Single-residue replacements in a nanobody designed against a winged helix-turn-helix protein

The starting design was a nanobody (VHH) modelled with all three CDR loops against a winged helix-turn-helix domain-containing protein from Actinomycetes. All structures and binding effects described here were computational predictions, not experimental findings. Residues were numbered sequentially along each chain.

Target sequence: MPPAPFRAQRSPSDRPCQSKHAPANIHLQVLEAGVDEDIPTGDELVALLATLASPHRMRVVAALAGGRNYVSQLARDLGISRALLQVHLKKLEASGLVVSSLEVSEDGKAMNYYELVPFSVRLTPETIERASATLTP

Starting nanobody: QVQLVESGGGLVQPGGRLRLSCAASGFTSPPQVMQWYRQSPGTERELVAAIFLESGKTDYGDSVKGRFTISRDNAKTTVYLEMNSLKPEDTATYYCSALKFGTAYWGRGTQVTVSS

Modelled complex:
């Protein structure tokens, strides 16, 4: 969670003995040893879930899933005011789930585009248990 | 502990060049996006450039398009910002940022000053 307007925001593969039948490829051994490069840490999962715990922000993410869009069209698509959309876009941007860019259209109009940062998380009691091992106090 | 360390800032004349580096360490798996932001006193911070680490896709702030280039090394642990045709308006603290699963990580920043 970033603090102020430009807000910032923060190990290892812990694997037991490898299987005797693990493939010779080092890349394959790491994957078979249960290294999951796409699993968030516990703290990252908490932050992701907190940011997405809003019907408005979920709808913004869903609307951007098909591609980037500019703010005025996105507000029309979602049926909300631009002001309300901007509040949620700033929260999504501060949390790192969207990126913005400013483009000038052929008729000279400034267009503020937003695009999703891709993510994929499988949420089950088992993945929560694994993520919880890396929660900070 | 995740750490982002910027380097390469300094004082340069208008029209000059600089190359910033951001070294990332401590990630258990790679972030999805790395970015450069900048901020001058009395202004809001501004996105300068972003790179999606897996695809190599880049985005730029309108004020720097055509002058700045973001890139990554092969190991995807360091990103660079090549800054050409520098203007006094580019004077700012430049911050590296990494985005992973909806968490943004930030470096401490490096100062760039463009002055005649």
């Amino acid at each position: 969670m970033p603090p102020a307007p430009f807000r910032a925001q923060r190990s290892p593969s812990d694997r037991p003995c490898q299987s005797k039948h693990a493939p010779a490829n080092i890349h394959l051994q790491v994957l078979e040893a249960g290294v999951d490069e796409d699993i968030p840490t516990g703290d990252e999962l908490v932050a992701l879930l907190a940011t997405l715990a809003s019907p408005h922000r979920m709808r913004v993410v869903a609307a951007l899933a098909g591609g980037r869009n500019y703010v005025s069209q996105l507000a029309r698509d979602l049926g909300i005011s631009r002001a309300l959309l901007q509040v949620h876009l700033k929260k999504l941007e501060a949390s790192g789930l969207v990126v913005s860019s400013l483009e000038v259209s052929e008729d000279g109009k400034a267009m503020n585009y937003y695009e999703l940062v891709p993510f994929s998380v499988r949420l089950t009691p088992e993945t929560i248990e694994r993520a919880s091992a890396t929660l900070t106090p | 502990q995740v750490q982002l360390v910027e380097s390469g800032g300094g004082l340069v004349q208008p029209g000059g060049r600089l190359r910033l580096s951001c070294a990332a360490s401590g990630f258990t798996s790679p972030p999805q996006v790395m970015q450069w932001y900048r901020q001058s006193p009395g202004t809001e911070r501004e996105l300068v450039a972003a790179i999606f680490l897996e695809s190599g896709k880049t985005d730029y702030g309108d004020s720097v398009k055509g002058r700045f280039t973001i890139s990554r090394d092969n190991a995807k642990t360091t990103v660079y910002l090549e800054m050409n045709s520098l203007k006094p308006e580019d004077t700012a603290t430049y911050y590296c940022s990494a985005l992973k699963f909806g968490t943004a990580y930030w470096g401490r920043g490096t100062q760039v000053t463009v002055s005649s």

In CDR1, Thr28 rested on target Thr41, and Gln32 and Val33 on target Val117. In CDR2, Phe52 lay against target Pro118, and Lys57 formed a salt bridge with target Glu115, which was also close to the like-charged binder Asp59. In CDR3, Leu99 covered target Gly96, Lys100 and Tyr105 engaged target Glu44, and Phe101 sat among target Asp38, Pro40, Phe119 and Val121. Binder Thr103 made a backbone-to-backbone hydrogen bond with target Ser95.

1. G102V put a branched side chain on CDR3 Gly102, which only grazed target Ala47, Ser95 and Leu97. The mutant ranked lower than the parent sequence, here the starting design. It could not be placed confidently on the target, perhaps because the loop passed too close to the surface to admit a side chain.

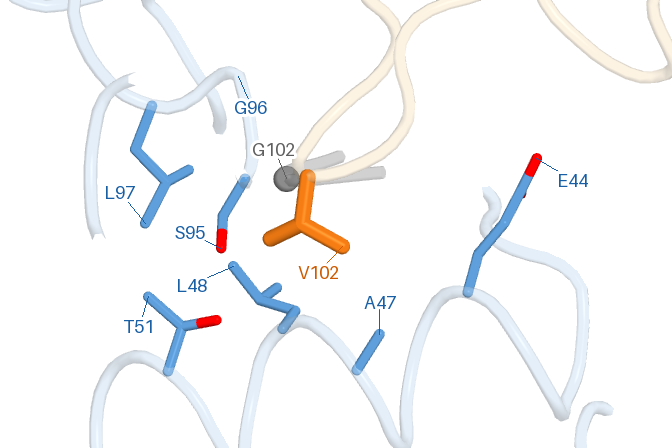
G102V near target Ala47, Ser95 and Leu97, with the old residue in gray, the new one in orange and the target in blue. Dashes in these pictures mark polar contacts in a single prediction; the text counts only contacts that most of the models share.

2. G102E introduced a flexible, acidic side chain at the same lightly contacting glycine. This replacement was predicted to be deleterious. No reliable pose emerged; beyond any crowding, a carboxylate would probably have been poorly solvated beside target Ala47 and Leu97.

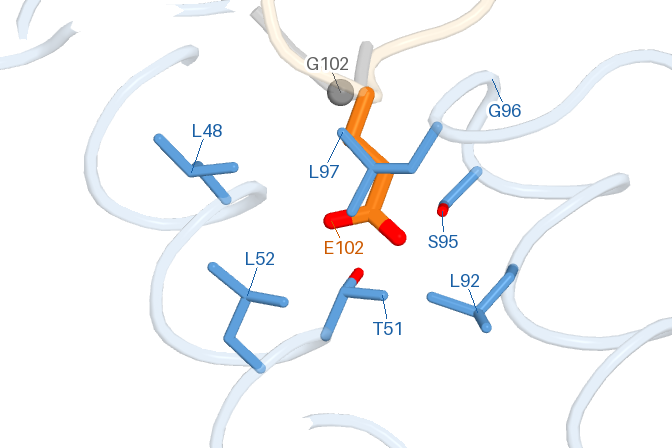
G102E laid onto the parent pose, with target Leu48, Ser95 and Leu97.

3. G102N placed a small, uncharged amide where the glycine skirted target Ser95 and its neighbours. It came out behind in the prediction. The binding mode was again uncertain. Asparagine can adopt some backbone conformations typical of glycine, so the result pointed tentatively to lack of room.

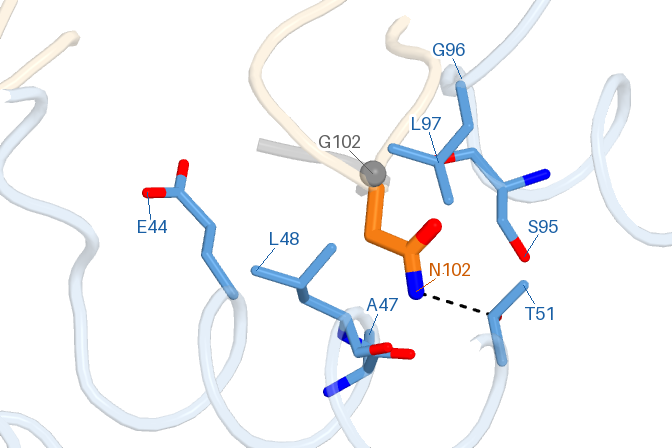
G102N beside target Ala47, Ser95 and Leu97.

4. Y105L exchanged the CDR3 tyrosine that hydrogen-bonded to target Glu44 for an aliphatic residue. The mutant ranked lower. Its position on the target was not confidently determined. Leucine has no hydroxyl to offer a carboxylate, although the missing ring may also have mattered.

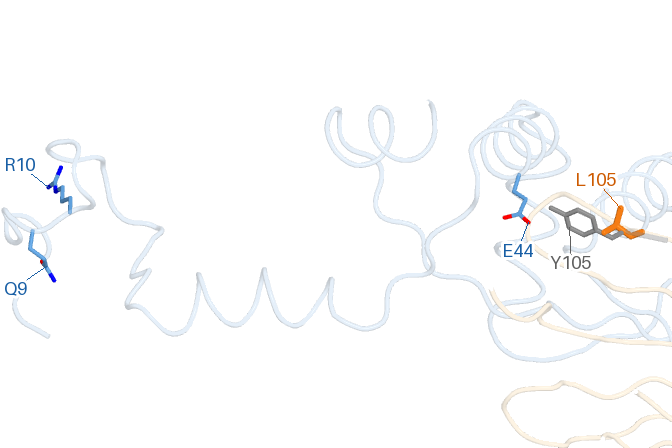
Y105L with target Gln9, Arg10 and Glu44.

5. Q32K added a positive charge in CDR1, where Gln32 lay against target Val117. The prediction put this mutant ahead, and it became the parent sequence. Lys32 kept the Val117 contact and formed a salt bridge with target Asp38, while the pose shifted and binder Phe101 left target Val121. Lysine probably suited the site because its methylene groups could rest on valine while its amine reached the acidic loop.

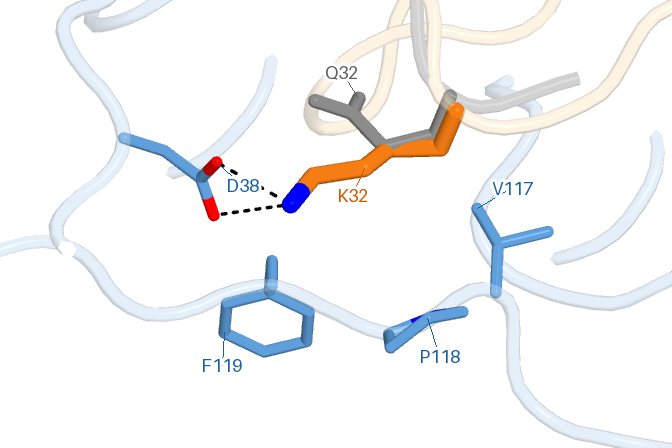
Q32K with target Asp38, Val117, Pro118 and Phe119.

6. K100R altered the CDR3 lysine that lay along target Glu44 and formed a salt bridge with it. The replacement was predicted to be strongly beneficial and was carried forward. Arg100 paired with both Asp38 and Glu44 of the target, and the pose moved again. Binder Ser29 gained a hydrogen bond to Asp38, and binder Phe101 reached target Ile39 and Glu44, whereas Lys32 lost its salt bridge and Phe52 left target Pro118. The broad guanidinium group, able to donate hydrogen bonds in several directions, plausibly fitted this acidic patch better than a single amine.

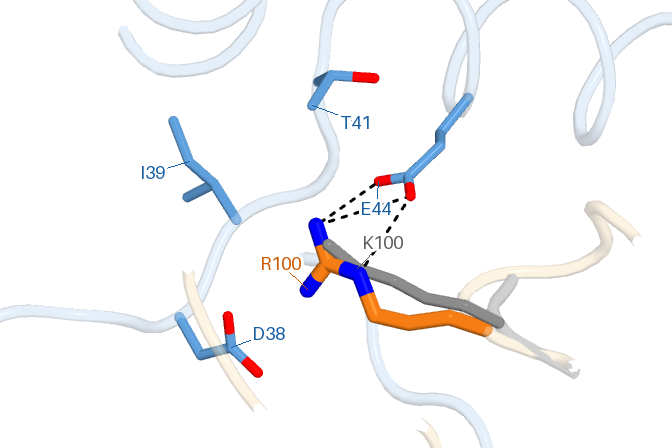
K100R with target Asp38, Ile39, Thr41 and Glu44.

7. F101Q substituted a polar amide for the CDR3 ring that now contacted target Asp38, Ile39, Pro40, Glu44 and Val121. It was predicted to be neutral, and the parent sequence was retained. Gln101 rested on Pro40 and hydrogen-bonded to the backbone of target Asp38 and Ser120. Binder Lys32 regained Asp38, and Arg100 bonded to the Ile39 backbone. These polar interactions may have offset the lost packing, suggesting that an aromatic ring was dispensable.

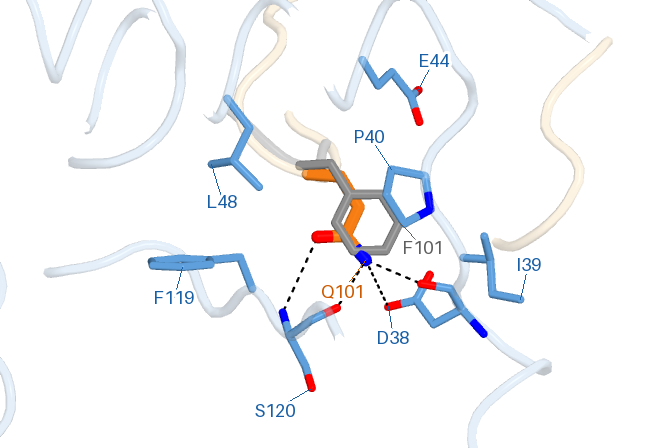
F101Q among target Asp38, Pro40 and Ser120.

8. G102R brought a long, basic side chain to the glycine, which by then lightly touched target Ala47, Leu48, Ser95 and Leu97. The mutant ranked far lower. No dependable pose was obtained. Hydrophobic, acidic, amide and basic replacements had all fared poorly, consistent with a need for glycine's small size or backbone freedom.

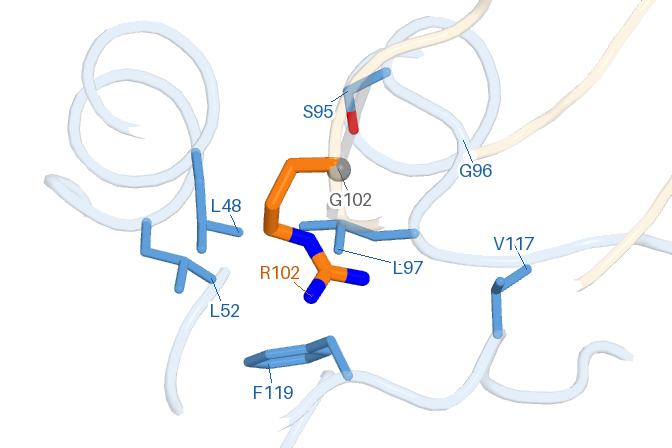
G102R overlaid on the parent pose, with target Leu48, Ser95, Leu97 and Phe119.

9. F101L put a smaller, branched hydrophobic residue in place of the ring spanning target Asp38, Ile39, Pro40, Glu44 and Val121. This mutant came out ahead in the prediction and became the new parent sequence. Leu101 nestled against target Asp38, Pro40 and Phe119. The Lys32 salt bridge to Asp38 and the Phe52 contact with Pro118 returned, and Arg100 exchanged its Asp38 salt bridge for a hydrogen bond to the Ile39 backbone. Binder Ser29 lost Asp38, and binder Asp59 lost a contact with target Ser101. A compact side chain may have filled the site while letting neighbouring residues settle.

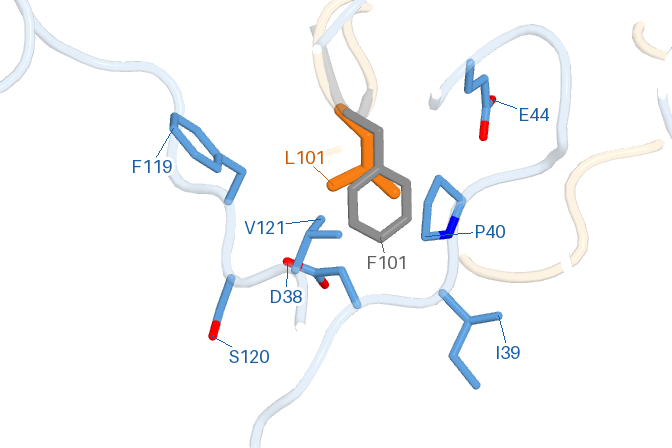
F101L among target Asp38, Pro40 and Phe119.

10. L101W installed a bulky indole where leucine met target Asp38, Pro40 and Phe119. It was predicted to be strongly deleterious. Trp101 kept those contacts and added target Ile39, Glu44, Ser120 and Val121. Binder Ser29 recovered its hydrogen bond to Asp38, but Lys32 lost its salt bridge. Broader contact thus brought no predicted advantage, possibly because the ring crowded the acidic loop.

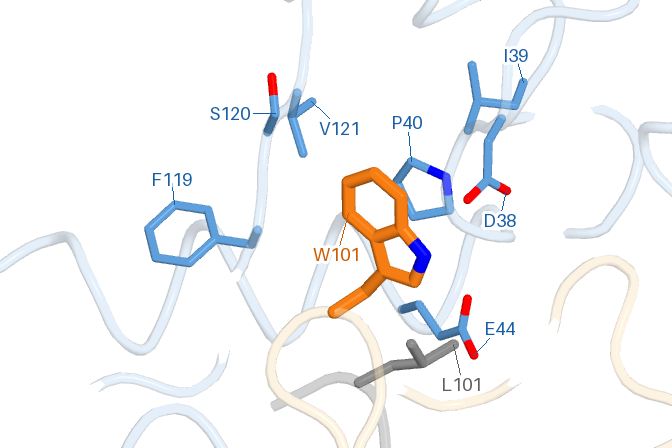
L101W with target Asp38, Ile39, Pro40, Glu44 and Phe119 to Val121.

11. L101M offered the same Asp38, Pro40 and Phe119 site an unbranched side chain of similar volume. The mutant fell far behind in the prediction. Met101 lost Phe119 and extended to target Ile39, Glu44 and Val121, which phenylalanine and tryptophan had also reached. Leucine's shorter, branched shape may have fitted best, although the contacts did not explain so large a drop.

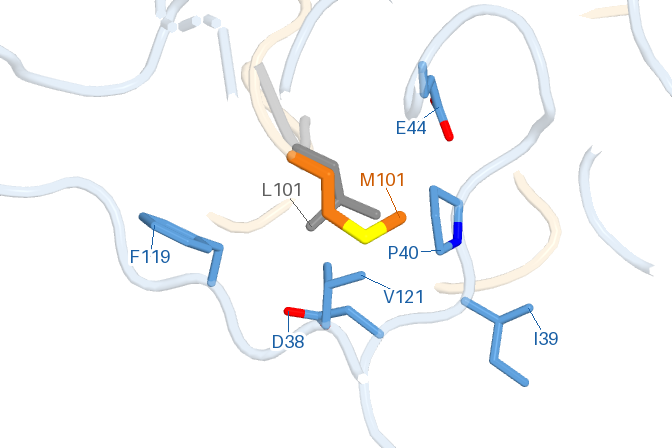
L101M with target Asp38, Ile39, Pro40, Phe119 and Val121.

12. L99A shortened the CDR3 leucine that spanned target Gly96 and Val117. The mutant ranked much lower. Ala99 touched only Gly96. Binder Val33 picked up target Val99, but Lys32 lost contact with target Pro118, and binder Asp59 approached the like-charged target Glu103. A methyl group was probably too small to cover this hydrophobic surface.

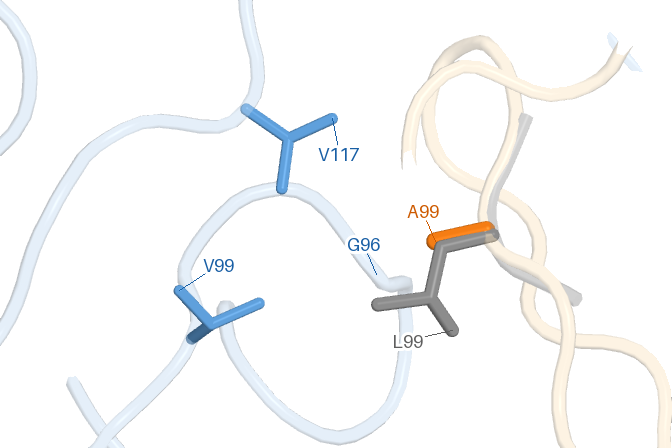
L99A with target Gly96, Val99 and Val117.

13. L99M placed a longer, flexible side chain over target Gly96 and Val117. This replacement was predicted to be markedly deleterious. Met99 kept Gly96 but lay against target Val99 instead of Val117. Hydrophobicity alone therefore seemed insufficient without leucine's fit against Val117.

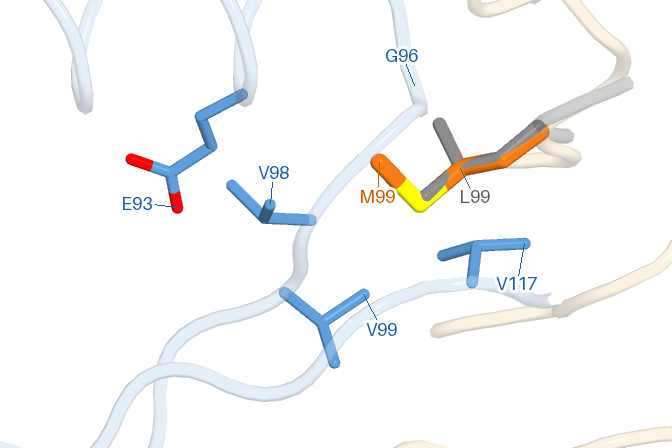
L99M with target Gly96, Val99 and Val117.

14. V33E introduced an acid at the CDR1 valine resting on target Val117. It came out far behind in the prediction. The complex could not be modelled with confidence, plausibly because a charge was being buried against a nonpolar surface.

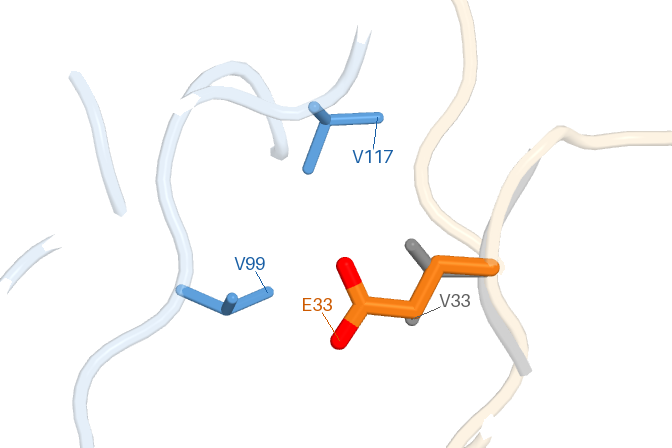
V33E superimposed on the parent pose, with target Val99 and Val117.

15. L99Y set an aromatic ring where leucine contacted target Gly96 and Val117. The mutant ranked far below the parent sequence. Tyr99 lay on target Ser95 and Gly96. Binder Gly102 gained a backbone hydrogen bond with Ser95, while Leu101 lost target Phe119. Like alanine and methionine, tyrosine missed Val117, supporting the inference that this contact mattered.

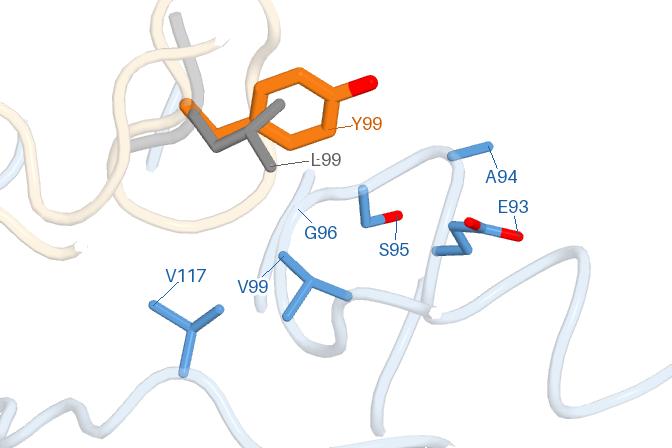
L99Y with target Ser95, Gly96 and Val117.

16. R100Y replaced the arginine that bonded to the target Ile39 backbone and paired with Glu44. The predicted effect was strongly deleterious. Tyr100 merely rested on Glu44, making neither polar interaction. Together with the lysine comparison, this suggested that the site favored a positive charge with versatile hydrogen bonding.

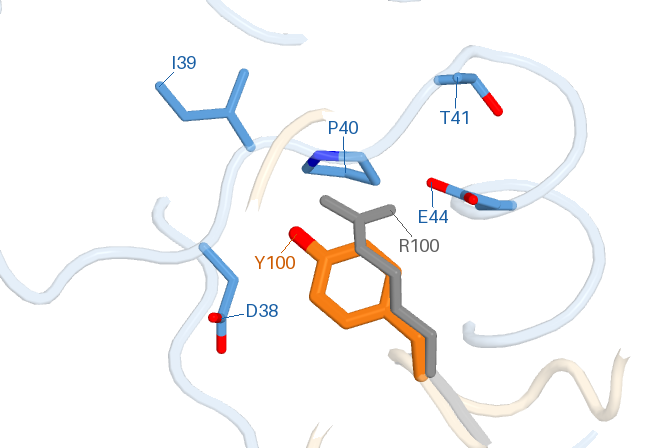
R100Y with target Asp38, Ile39 and Glu44.

The best design overall was Q32K+K100R+F101L, which ranked far higher than the starting design and had a confidently predicted interface.

Final nanobody: QVQLVESGGGLVQPGGRLRLSCAASGFTSPPKVMQWYRQSPGTERELVAAIFLESGKTDYGDSVKGRFTISRDNAKTTVYLEMNSLKPEDTATYYCSALRLGTAYWGRGTQVTVSS

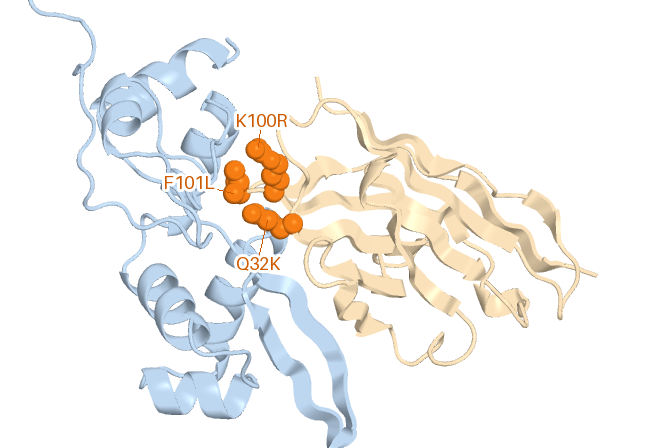
The final complex, with the target in pale blue, the binder in pale orange and the side chains differing from the start as orange spheres.

Against this target, the predictions favored basic residues facing the acidic patch: binder Lys32 for target Asp38, and Arg100 for Glu44 and the Ile39 backbone, with Tyr105 also hydrogen-bonding to Glu44. The adjoining nonpolar surface was best served by compact, branched side chains: Val33 and Leu99 on target Val117, and Leu101 against Pro40 and Phe119. Binder Phe52, Lys57 and Thr103 completed the modelled interface at target Pro118, Glu115 and Ser95, respectively, but were never varied. The predictions disfavored every side chain tried in place of Gly102, an acid at 33, leucine at 105, tyrosine at 100, and smaller, unbranched or aromatic substitutes for Leu99. At 101, tryptophan and methionine were disfavored even though they touched more of the target.